# Swapping side chains in an antibody Fv against a cupin protein

The target was a Cupin 2 conserved barrel domain-containing protein from unclassified candidate division Zixibacteria.

Target sequence: MKLKKEEIPVALKLPVATFRVSEWDDMAVAYVKLAAGADATPLLEGLQGDKCQCPHWGYMLEGAIHVRYSNGDEEVCKAGEMFYWPAGHTVWVKEDTAFVEFSPKKELKKVYDHIGNKVASVS

Starting Fv, each chain numbered sequentially: VH: EVQLVESGGGLVQPGGSLRLSCAASGLKISLYDMSWVRQAPGKGLEWVSVFLTTGETNNADSVKGRFTISRDNSKNTLYLQMNSLRAEDTAVYYCARDIRYVGMDVWGQGTTVTVSS VL: DIQMTQSPSSLSASVGDRVTITCRASQSIGSYLNWYQQKPGKAPKLLIYAADNLLSGVPSRFSGSGSGTDFTLTISSLQPEDFAIYYCQESNAAPFTWTFGPGTKVDIK

Co-folded model of the target and the binder:
């Protein structure tokens, strides 16, 4: 089974972020595009530790993504690198960035629902 | 209720210093970009300074080298240290919560700074 | 640096009028354009973000449009409480600068 990027449904659309997600068995397969300056941090307020608790496995396609973990460690994942972001992370980008990620679908849905509610409740 | 309350404004002579405070309630300021925006009497809005969620800061060119933004997460308070004040710094100073994809959706009431001989 | 302009600088209108305000950026900002309303003696209030998204609680008579360099705020039927100054703002998260337009004053005719 395979999909072109354009065939993957848009599951979450924000002004600076597009998340295309398909569910294959118990895993979510995602293509993510972030515009320069996108920052997940405020959207995660209210989750455990104010961080994303959904683990992500993936591969960087374009640009670079900054990651901060619950223990305070930080790293930068660049185009051409495989990554693993365990539970307890937040991310931001300084340049246009694209990557694919694979996540447990139930945990990902919890995070996306939380983000959607945060955006809808702004003001 | 999400609220921002500025304080520390007043009358100061040119060359003087002031420190503004912005106390937040109903939000954790460490999770948001936090900005200072000023408005001179009868004039438009001017962005002054930002403290990013990353810990990085940036100042407008008009105040660079004179103003320093800082944050105390344990007190949930944003600060603006203003040094070498000039008459053109006379304004109402607002703090604002900034969400990059949304903008400045929460503002304080402002605190007035007057720089005069 | 991004420069923002607004047109007109002021206008007079009657209750019920359709009002259109334009904002222009000196270079493309995509859709990263916000609109604020400010009444005398009050802090600005965010109305619209990302060019065309209304904040919760903002009346549906307000709408935004545009992308790139040219943006428009429209009030479909002006109400007494809409007499204020309206500012556009670019929210360019990289390199993290924020530039407000000069404002457009909407007065009662």
């Amino acid at each position: 089974m395979k999909l072109k990027k354009e065939e993957i449904p848009v599951a979450l659309k924000l002004p600076v972020a597009t998340f295309r997600v398909s569910e294959w068995d118990d895993m979510a397969v995602a293509y993510v595009k972030l515009a320069a300056g996108a920052d997940a941090t405020p959207l995660l307020e209210g989750l455990q530790g104010d961080k994303c608790q959904c683990p992500h496995w993936g591969y960087m396609l374009e640009g670079a993504i900054h990651v901060r973990y619950s223990n305070g460690d930080e790293e930068v994942c660049k185009a051409g690198e495989m990554f693993y972001w365990p539970a307890g992370h937040t991310v931001w980008v300084k340049e246009d960035t694209a990557f694919v990620e694979f996540s447990p679908k139930k945990e990902l849905k919890k995070v996306y629902d939380h983000i959607g509610n945060k955006v809808a409740s702004v003001s | 209720e999400v609220q921002l309350v500025e304080s520390g404004g007043g009358l100061v002579q040119p060359g003087g210093s002031l420190r503004l405070s912005c106390a937040a309630s109903g939000l954790k300021i460490s999770l948001y970009d936090m900005s200072w925006v000023r408005q001179a009497p009868g004039k438009g809005l001017e962005w002054v300074s930002v403290f990013l969620t990353t810990g990085e800061t940036n100042n407008a060119d008009s105040v660079k080298g004179r103003f320093t933004i800082s944050r105390d997460n344990s007190k949930n308070t944003l600060y603006l240290q203003m040094n070498s004040l000039r008459a053109e710094d006379t304004a109402v100073y607002y703090c604002a919560r900034d969400i990059r994809y949304v903008g400045m959706d929460v503002w304080g009431q402002g605190t007035t700074v007057t720089v005069s001989s | 640096d991004i420069q923002m302009t607004q047109s007109p600088s002021s206008l007079s209108a009657s209750v019920g009028d359709r009002v259109t305000i334009t904002c222009r950026a000196s270079q493309s900002i995509g859709s990263y354009l916000n609109w604020y309303q400010q009444k005398p003696g009050k802090a600005p209030k965010l109305l619209i973000y990302a060019a065309d998204n209304l904040l919760s609680g903002v009346p549906s008579r307000f709408s935004g449009s545009g992308s790139g360099t040219d943006f428009t705020l429209t009030i479909s039927s002006l109400q007494p409480e809409d007499f204020a100054i309206y500012y556009c703002q670019e929210s360019n998260a990289a390199p993290f600068t924020w530039t407000f337009g000069p404002g457009t004053k909407v007065d009662i005719k």

Every structure and binding effect here was computed, and none was tested experimentally.

## Heavy-chain L27I+T53I

This variant's affinity was estimated to be far lower than that of the starting design, our incumbent. Heavy-chain Leu27 had only grazed target Glu45, but Thr53, in CDR-H2, had hydrogen-bonded to target Asp39 and rested against Thr41. Isoleucine has no hydroxyl to offer that carboxylate. This was a plausible cost, though the variant gave no reliable pose to check.

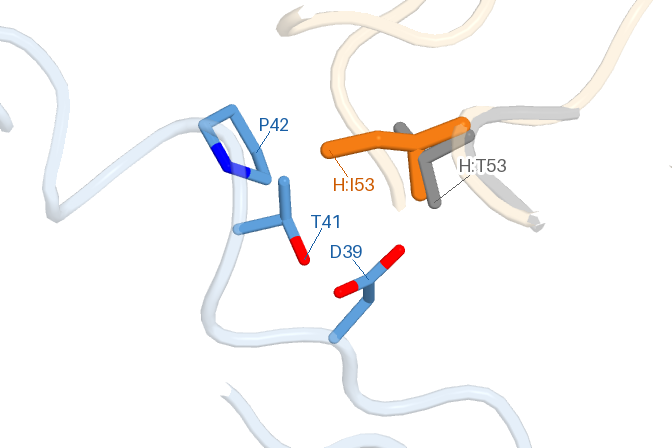
Heavy-chain T53I overlaid on the incumbent's pose, with the old side chain gray, the new one orange, and target Asp39, Thr41 and Pro42 blue. In every panel, a dashed line is a polar contact in that particular model; the text counts only contacts that most of the models share.

## Heavy-chain Y32F + light-chain S56T

This pair was flagged as probably binding far more loosely than the incumbent. Heavy-chain Tyr32 had lain against target Pro42 and Glu45, hydrogen-bonding to the latter. Phenylalanine kept the ring but dropped the hydroxyl. Since light-chain Ser56 had merely brushed the target's C-terminal end, that hydroxyl seemed the likelier loss.

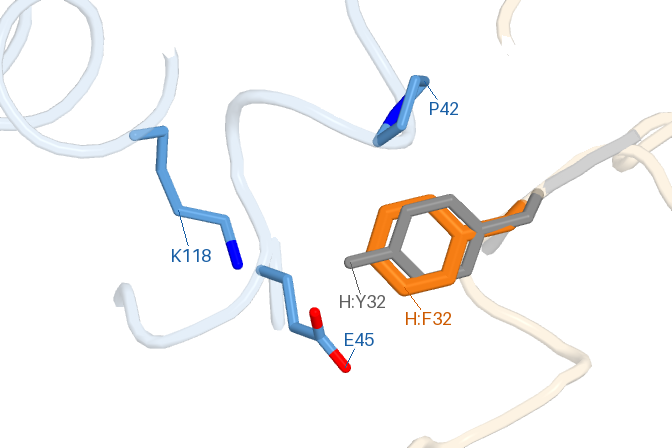
Heavy-chain Y32F overlaid on the incumbent's pose, beside target Pro42, Glu45 and Lys118.

## Heavy-chain R100Y+Y101F

Carrying these CDR-H3 swaps, the binder formed a much weaker predicted interaction. Consider what heavy-chain Arg100 had supplied: a salt bridge to target Asp39 and a hydrogen bond to the Gly37 backbone. Tyrosine could not replace that charge. Phenylalanine might have preserved heavy-chain Tyr101's packing against target Pro15, Val16 and Leu43, but the model was too uncertain to tell.

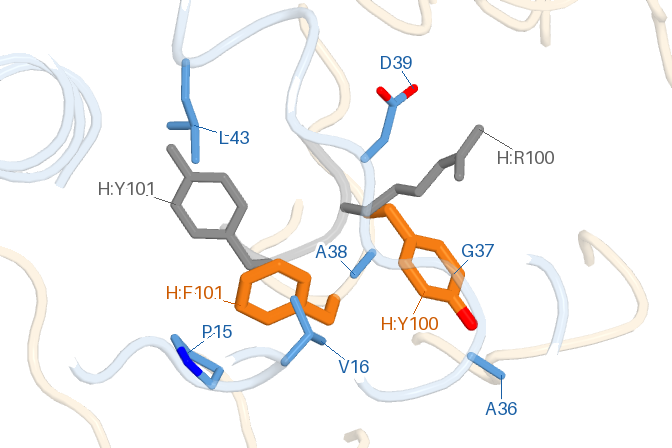
Heavy-chain R100Y+Y101F with target Pro15, Val16, Gly37, Asp39 and Leu43.

## Heavy-chain Y32R + light-chain Y49F

Swapped into the incumbent, these residues severely impaired modeled binding. You might expect arginine to pair with target Glu45, yet no dependable pose emerged. Perhaps a flexible, charged chain could not stand in for heavy-chain Tyr32's ring against target Pro42. Light-chain Tyr49, which had touched target Pro15, lost its hydroxyl at the same time.

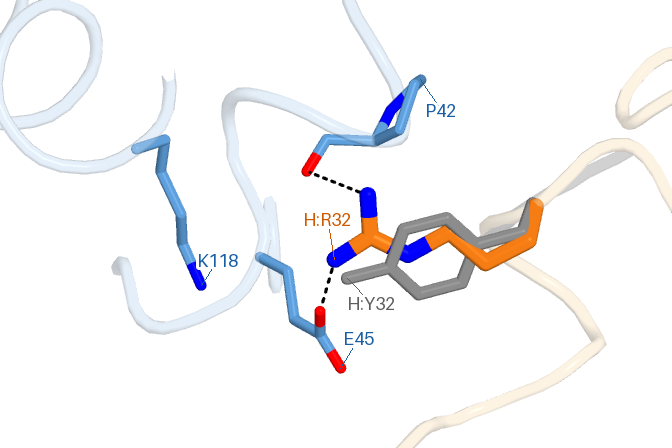
Heavy-chain Y32R near target Pro42, Glu45 and Lys118.

## Heavy-chain L31I+D105W

For this variant, predicted affinity fell sharply. Heavy-chain Leu31 had nestled against target Thr41, Glu45 and Asp50, and heavy-chain Asp105 against target Val122. Isoleucine branches closer to the backbone than leucine, and tryptophan is far bulkier than aspartate, so either shape could have spoiled the fit.

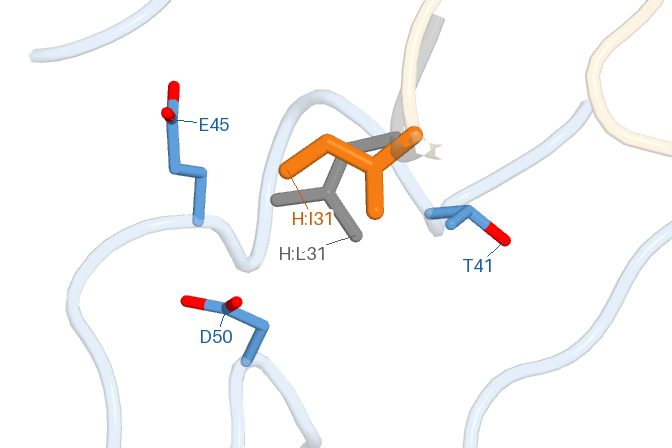
Heavy-chain L31I among target Thr41, Glu45 and Asp50.

## Light-chain Y32W+L55Q

Affinity here was estimated to be far below the incumbent's. Light-chain Tyr32 had leaned on target Val16, and light-chain Leu55 on target Ser123. A larger ring may have crowded the first contact, or a polar amide weakened the second; the model could not place the variant reliably.

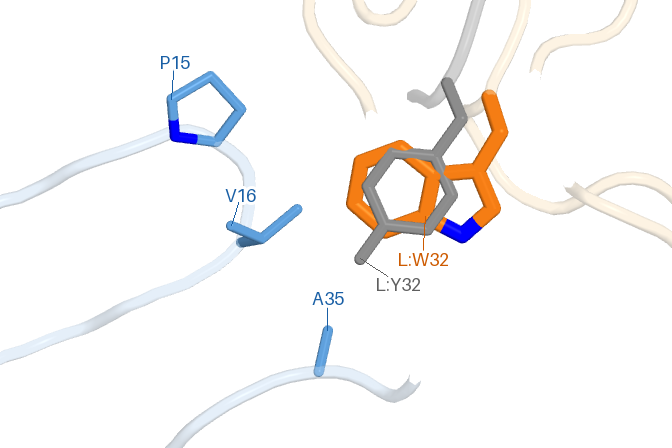
Light-chain Y32W beside target Pro15, Val16 and Ala35.

## Heavy-chain Y32F + light-chain Y49L

The prediction marked this combination as probably much looser. Light-chain Tyr49, a framework residue, gave up the ring that had met target Pro15. Heavy-chain Tyr32 again lost the hydroxyl suited to target Glu45. Two steep drops sharing Y32F strengthened the case for that hydroxyl without isolating it.

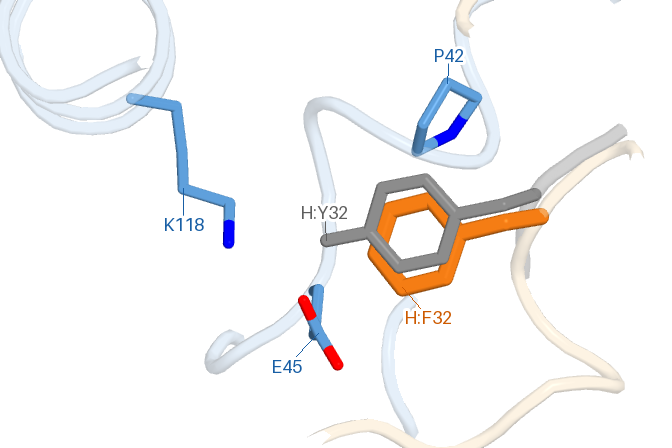
Heavy-chain Y32F placed on the incumbent's pose, with target Pro42, Glu45 and Lys118.

## Heavy-chain L31F+Y32L

With these neighboring CDR-H1 swaps, the computed interaction was far weaker. The loop still held an aromatic and an aliphatic side chain, but in reverse order and without the tyrosine hydroxyl. Apparently hydrophobicity alone did not satisfy the surface around target Thr41, Pro42 and Glu45.

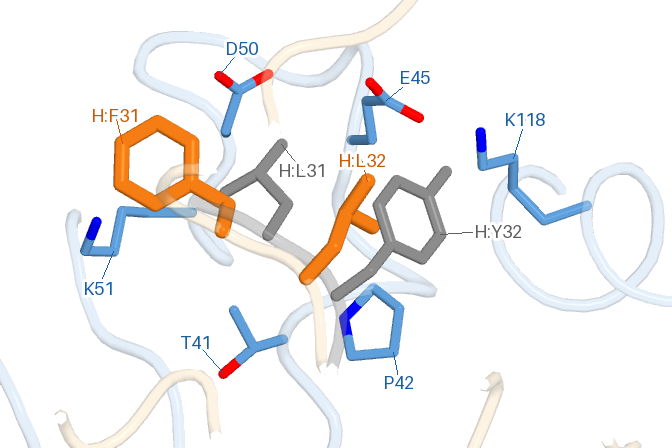
Heavy-chain L31F+Y32L overlaid on the incumbent's pose, near target Thr41, Pro42, Glu45 and Asp50.

## Light-chain A93L+F96M

Introduced into CDR-L3, these swaps boosted predicted binding, and the variant became the incumbent. Light-chain Ala93 had made no lasting target contact, whereas the longer Leu93 reached target Gly37, whose lack of a side chain leaves backbone accessible for packing. Light-chain position 96 had no persistent target contact before or after. The added reach offered an explanation, though methionine may have helped indirectly.

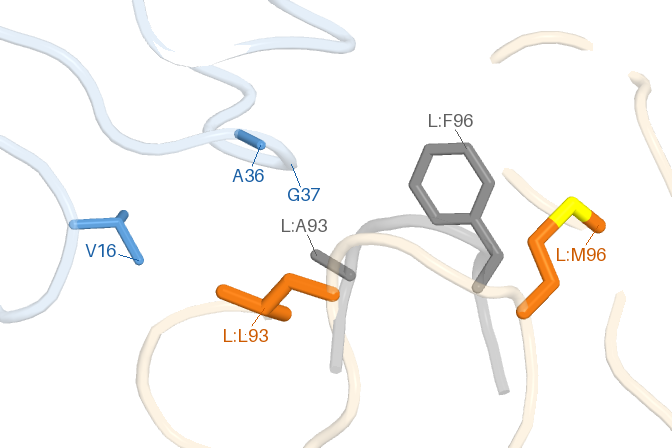
Light-chain A93L+F96M with target Val16, Ala36 and Gly37.

## Light-chain Y32N+L93A

Relative to the new incumbent, expected affinity fell steeply. Alanine withdrew the reach toward target Gly37, while asparagine replaced the ring against target Val16 with a small polar group. The starting design had docked with light-chain Ala93, so this variant's lack of a convincing pose suggested that the ring mattered too.

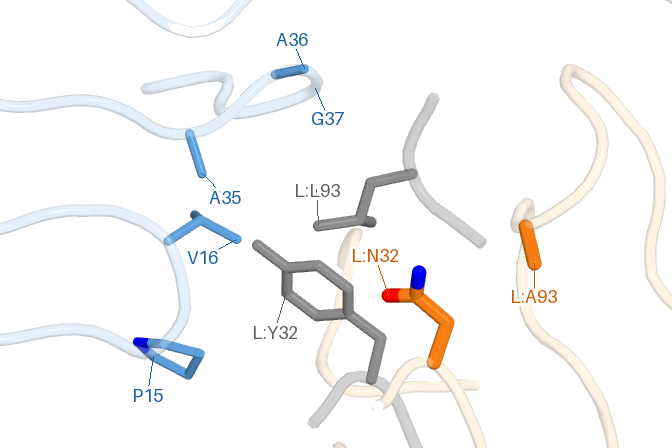
Light-chain Y32N+L93A near target Pro15, Val16 and Gly37.

## Heavy-chain T53S+T54I

This variant's affinity was estimated to be higher than the incumbent's, and both swaps were kept. Heavy-chain Ser53 shed a methyl group but retained the hydrogen bond to target Asp39. Heavy-chain Ile54 met target Trp92, as threonine had, and recovered a backbone hydrogen bond to target Arg68 seen in the starting design. A more hydrophobic partner plausibly suited the tryptophan, although the two swaps were not separated.

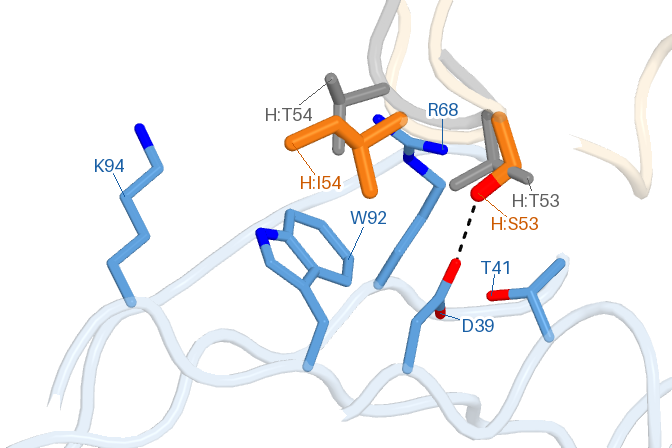
Heavy-chain T53S+T54I with target Asp39, Thr41, Arg68 and Trp92.

## Heavy-chain Y101A+D105S

This pair was flagged as probably tighter, and it too was carried forward. Heavy-chain Ala101 kept contact with target Val16 but gave up Pro15 and Leu43. Heavy-chain Ser105 only skimmed target Val122, like the aspartate in the preceding incumbent, and heavy-chain Val102 lost its packing there. These contacts did not explain the gain.

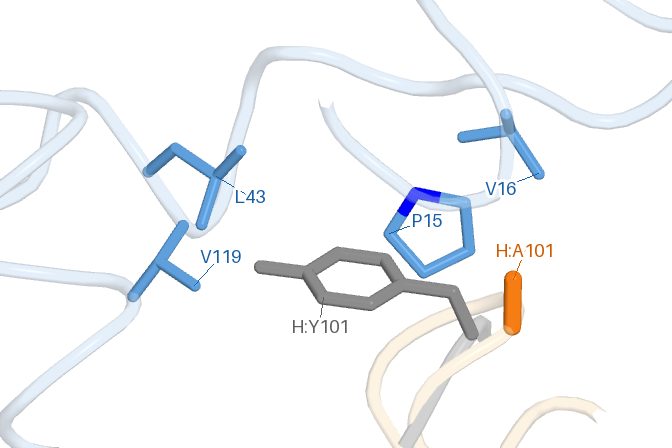
Heavy-chain Y101A beside target Pro15, Val16 and Leu43.

## Heavy-chain S53N + light-chain Y49D

Bearing these swaps, the binder was predicted to hold the target far more weakly. Heavy-chain Ser53 had bonded to target Asp39 while touching Thr41, a geometry that asparagine's longer amide may not have matched. Meanwhile, aspartate put a charge where light-chain Tyr49 had covered target Pro15 and Ser123, probably a poor exchange beside a nonpolar proline.

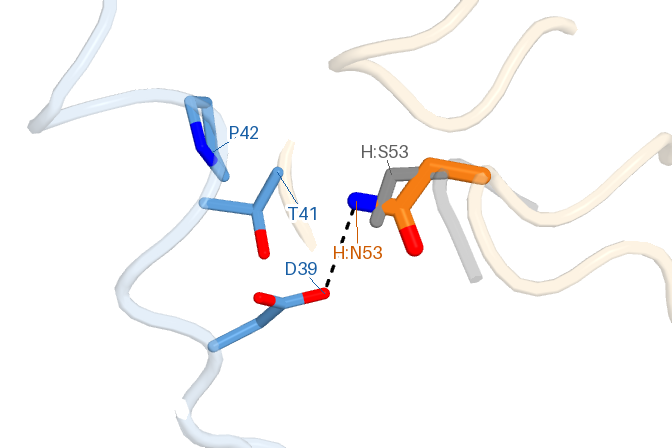
Heavy-chain S53N near target Asp39, Thr41 and Pro42.

## Heavy-chain K28L+L31G

Placed in the incumbent, these swaps greatly impaired computed binding. Heavy-chain Lys28 had made a salt bridge to target Asp50 and a backbone hydrogen bond to Glu45. Leucine could in principle keep only the latter. Glycine removed heavy-chain Leu31's packing against the same patch and may also have made the loop more flexible.

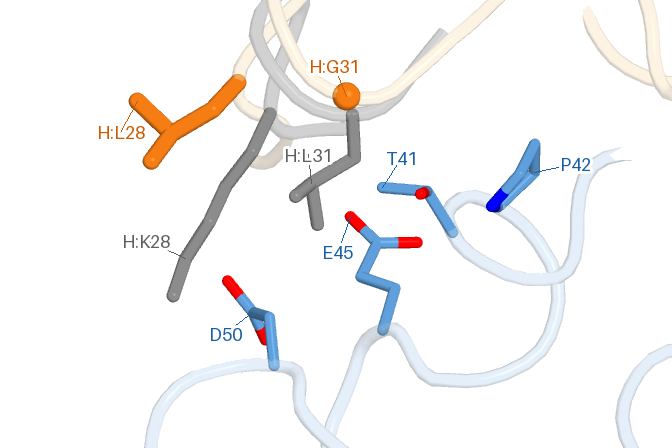
Heavy-chain K28L+L31G with target Thr41, Glu45 and Asp50.

## Heavy-chain S53R+E56D

For this variant, modeled affinity fell, plainly though not drastically. Heavy-chain Arg53 traded serine's hydrogen bond for a salt bridge with target Asp39, but the shorter heavy-chain Asp56 lost glutamate's bridge to target Lys94.

The effects spread, too. Heavy-chain Ile54 lost its bond to target Arg68, and heavy-chain Ile99 moved from target Val122 to Pro42. Heavy-chain Asp33 escaped the like charge of target Asp39, while heavy-chain Arg97 approached that of target Lys118. The new bridge apparently did not repay the overall rearrangement.

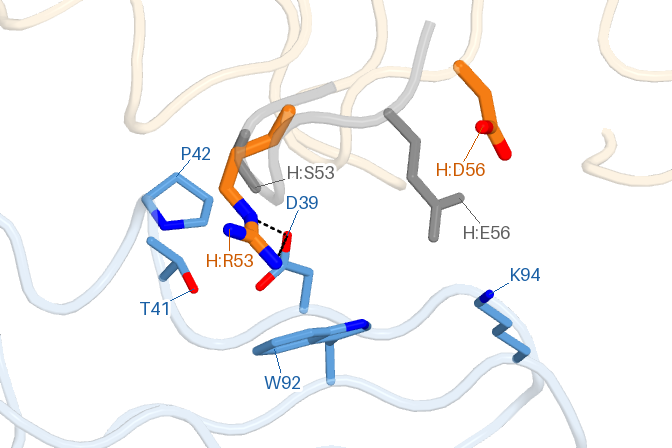
Heavy-chain S53R+E56D with target Asp39, Thr41 and Lys94.

## Heavy-chain Y32W+S53E

The estimated affinity was far lower than the incumbent's. By now heavy-chain Tyr32 hydrogen-bonded to both target Glu45 and Lys118, a role tryptophan was unlikely to reproduce. Glutamate at heavy-chain position 53 would also have faced target Asp39 with a like charge. Without a trustworthy pose, both remained inferences.

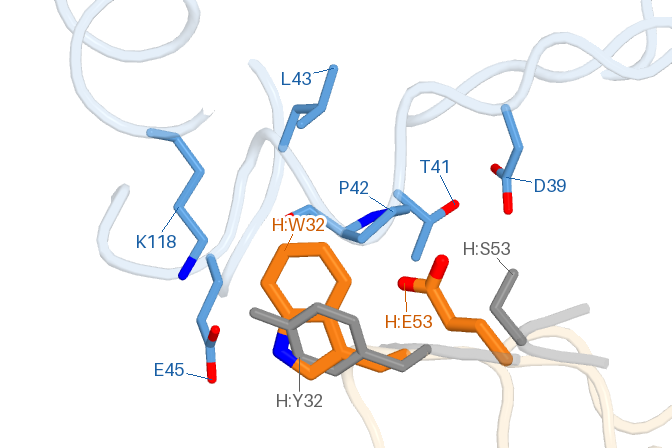
Heavy-chain Y32W+S53E overlaid on the incumbent's pose, near target Asp39, Pro42, Glu45 and Lys118.

## Heavy-chain R97Y+R100I

These swaps were flagged as probably making binding much looser. Heavy-chain Arg97 had rested on target Val122, while heavy-chain Arg100 had held target Asp39 and the Gly37 backbone through polar bonds that isoleucine's side chain cannot form. Both variants lacking Arg100 thus fared badly, though each carried another swap.

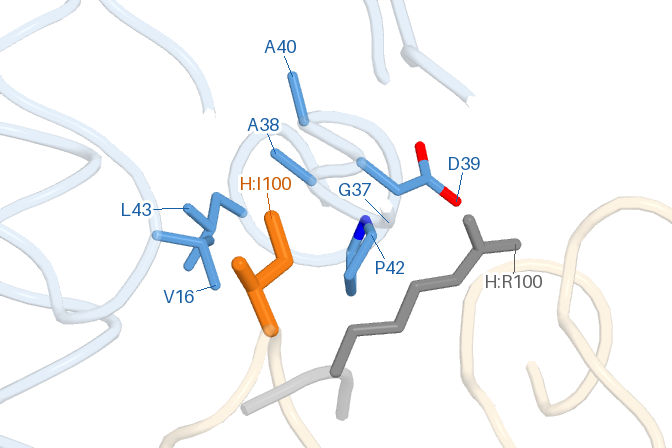
Heavy-chain R100I beside target Gly37, Ala38 and Asp39.

## Light-chain A93L+F96M with heavy-chain T53S+T54I+Y101A+D105S

The best design overall combined these swaps. It was predicted to bind far better than the start, with a confidently modeled interface.

Final sequence: VH: EVQLVESGGGLVQPGGSLRLSCAASGLKISLYDMSWVRQAPGKGLEWVSVFLSIGETNNADSVKGRFTISRDNSKNTLYLQMNSLRAEDTAVYYCARDIRAVGMSVWGQGTTVTVSS VL: DIQMTQSPSSLSASVGDRVTITCRASQSIGSYLNWYQQKPGKAPKLLIYAADNLLSGVPSRFSGSGSGTDFTLTISSLQPEDFAIYYCQESNLAPMTWTFGPGTKVDIK

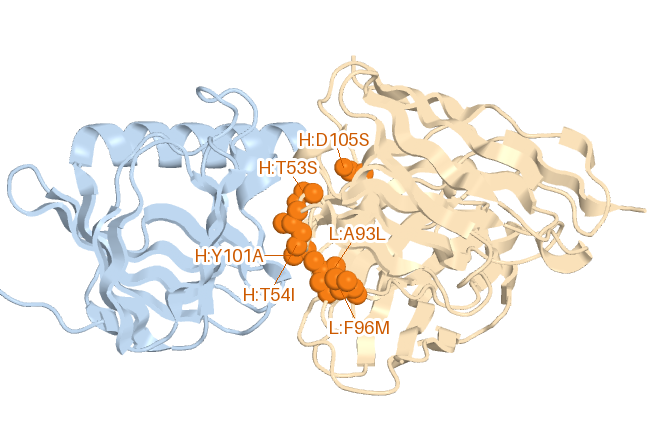
The final complex, with the target pale blue, the binder pale orange and side chains that differ from the start as orange spheres.

So what did this target want? Because swaps came in pairs, single-position preferences remained inferences. On the heavy chain, the predictions favored polar partners for the target's acids: Arg100 and a small hydroxyl at position 53 for target Asp39, Tyr32 for target Glu45, and Lys28 for target Asp50. They also favored heavy-chain Glu56, long enough to reach target Lys94.

Around those bonds, they favored well-fitted packing: heavy-chain Leu31 and Ile54 against target Thr41 and Trp92, respectively, and light-chain Tyr32, Tyr49 and Leu93 against target Val16, Pro15 and Gly37. Small residues sufficed at heavy-chain positions 101 and 105.

They disfavored variants that replaced heavy-chain Leu31, Tyr32 or Arg100, altered either of those light-chain tyrosines, or put a larger or charged side chain at heavy-chain position 53, even one that made a new salt bridge.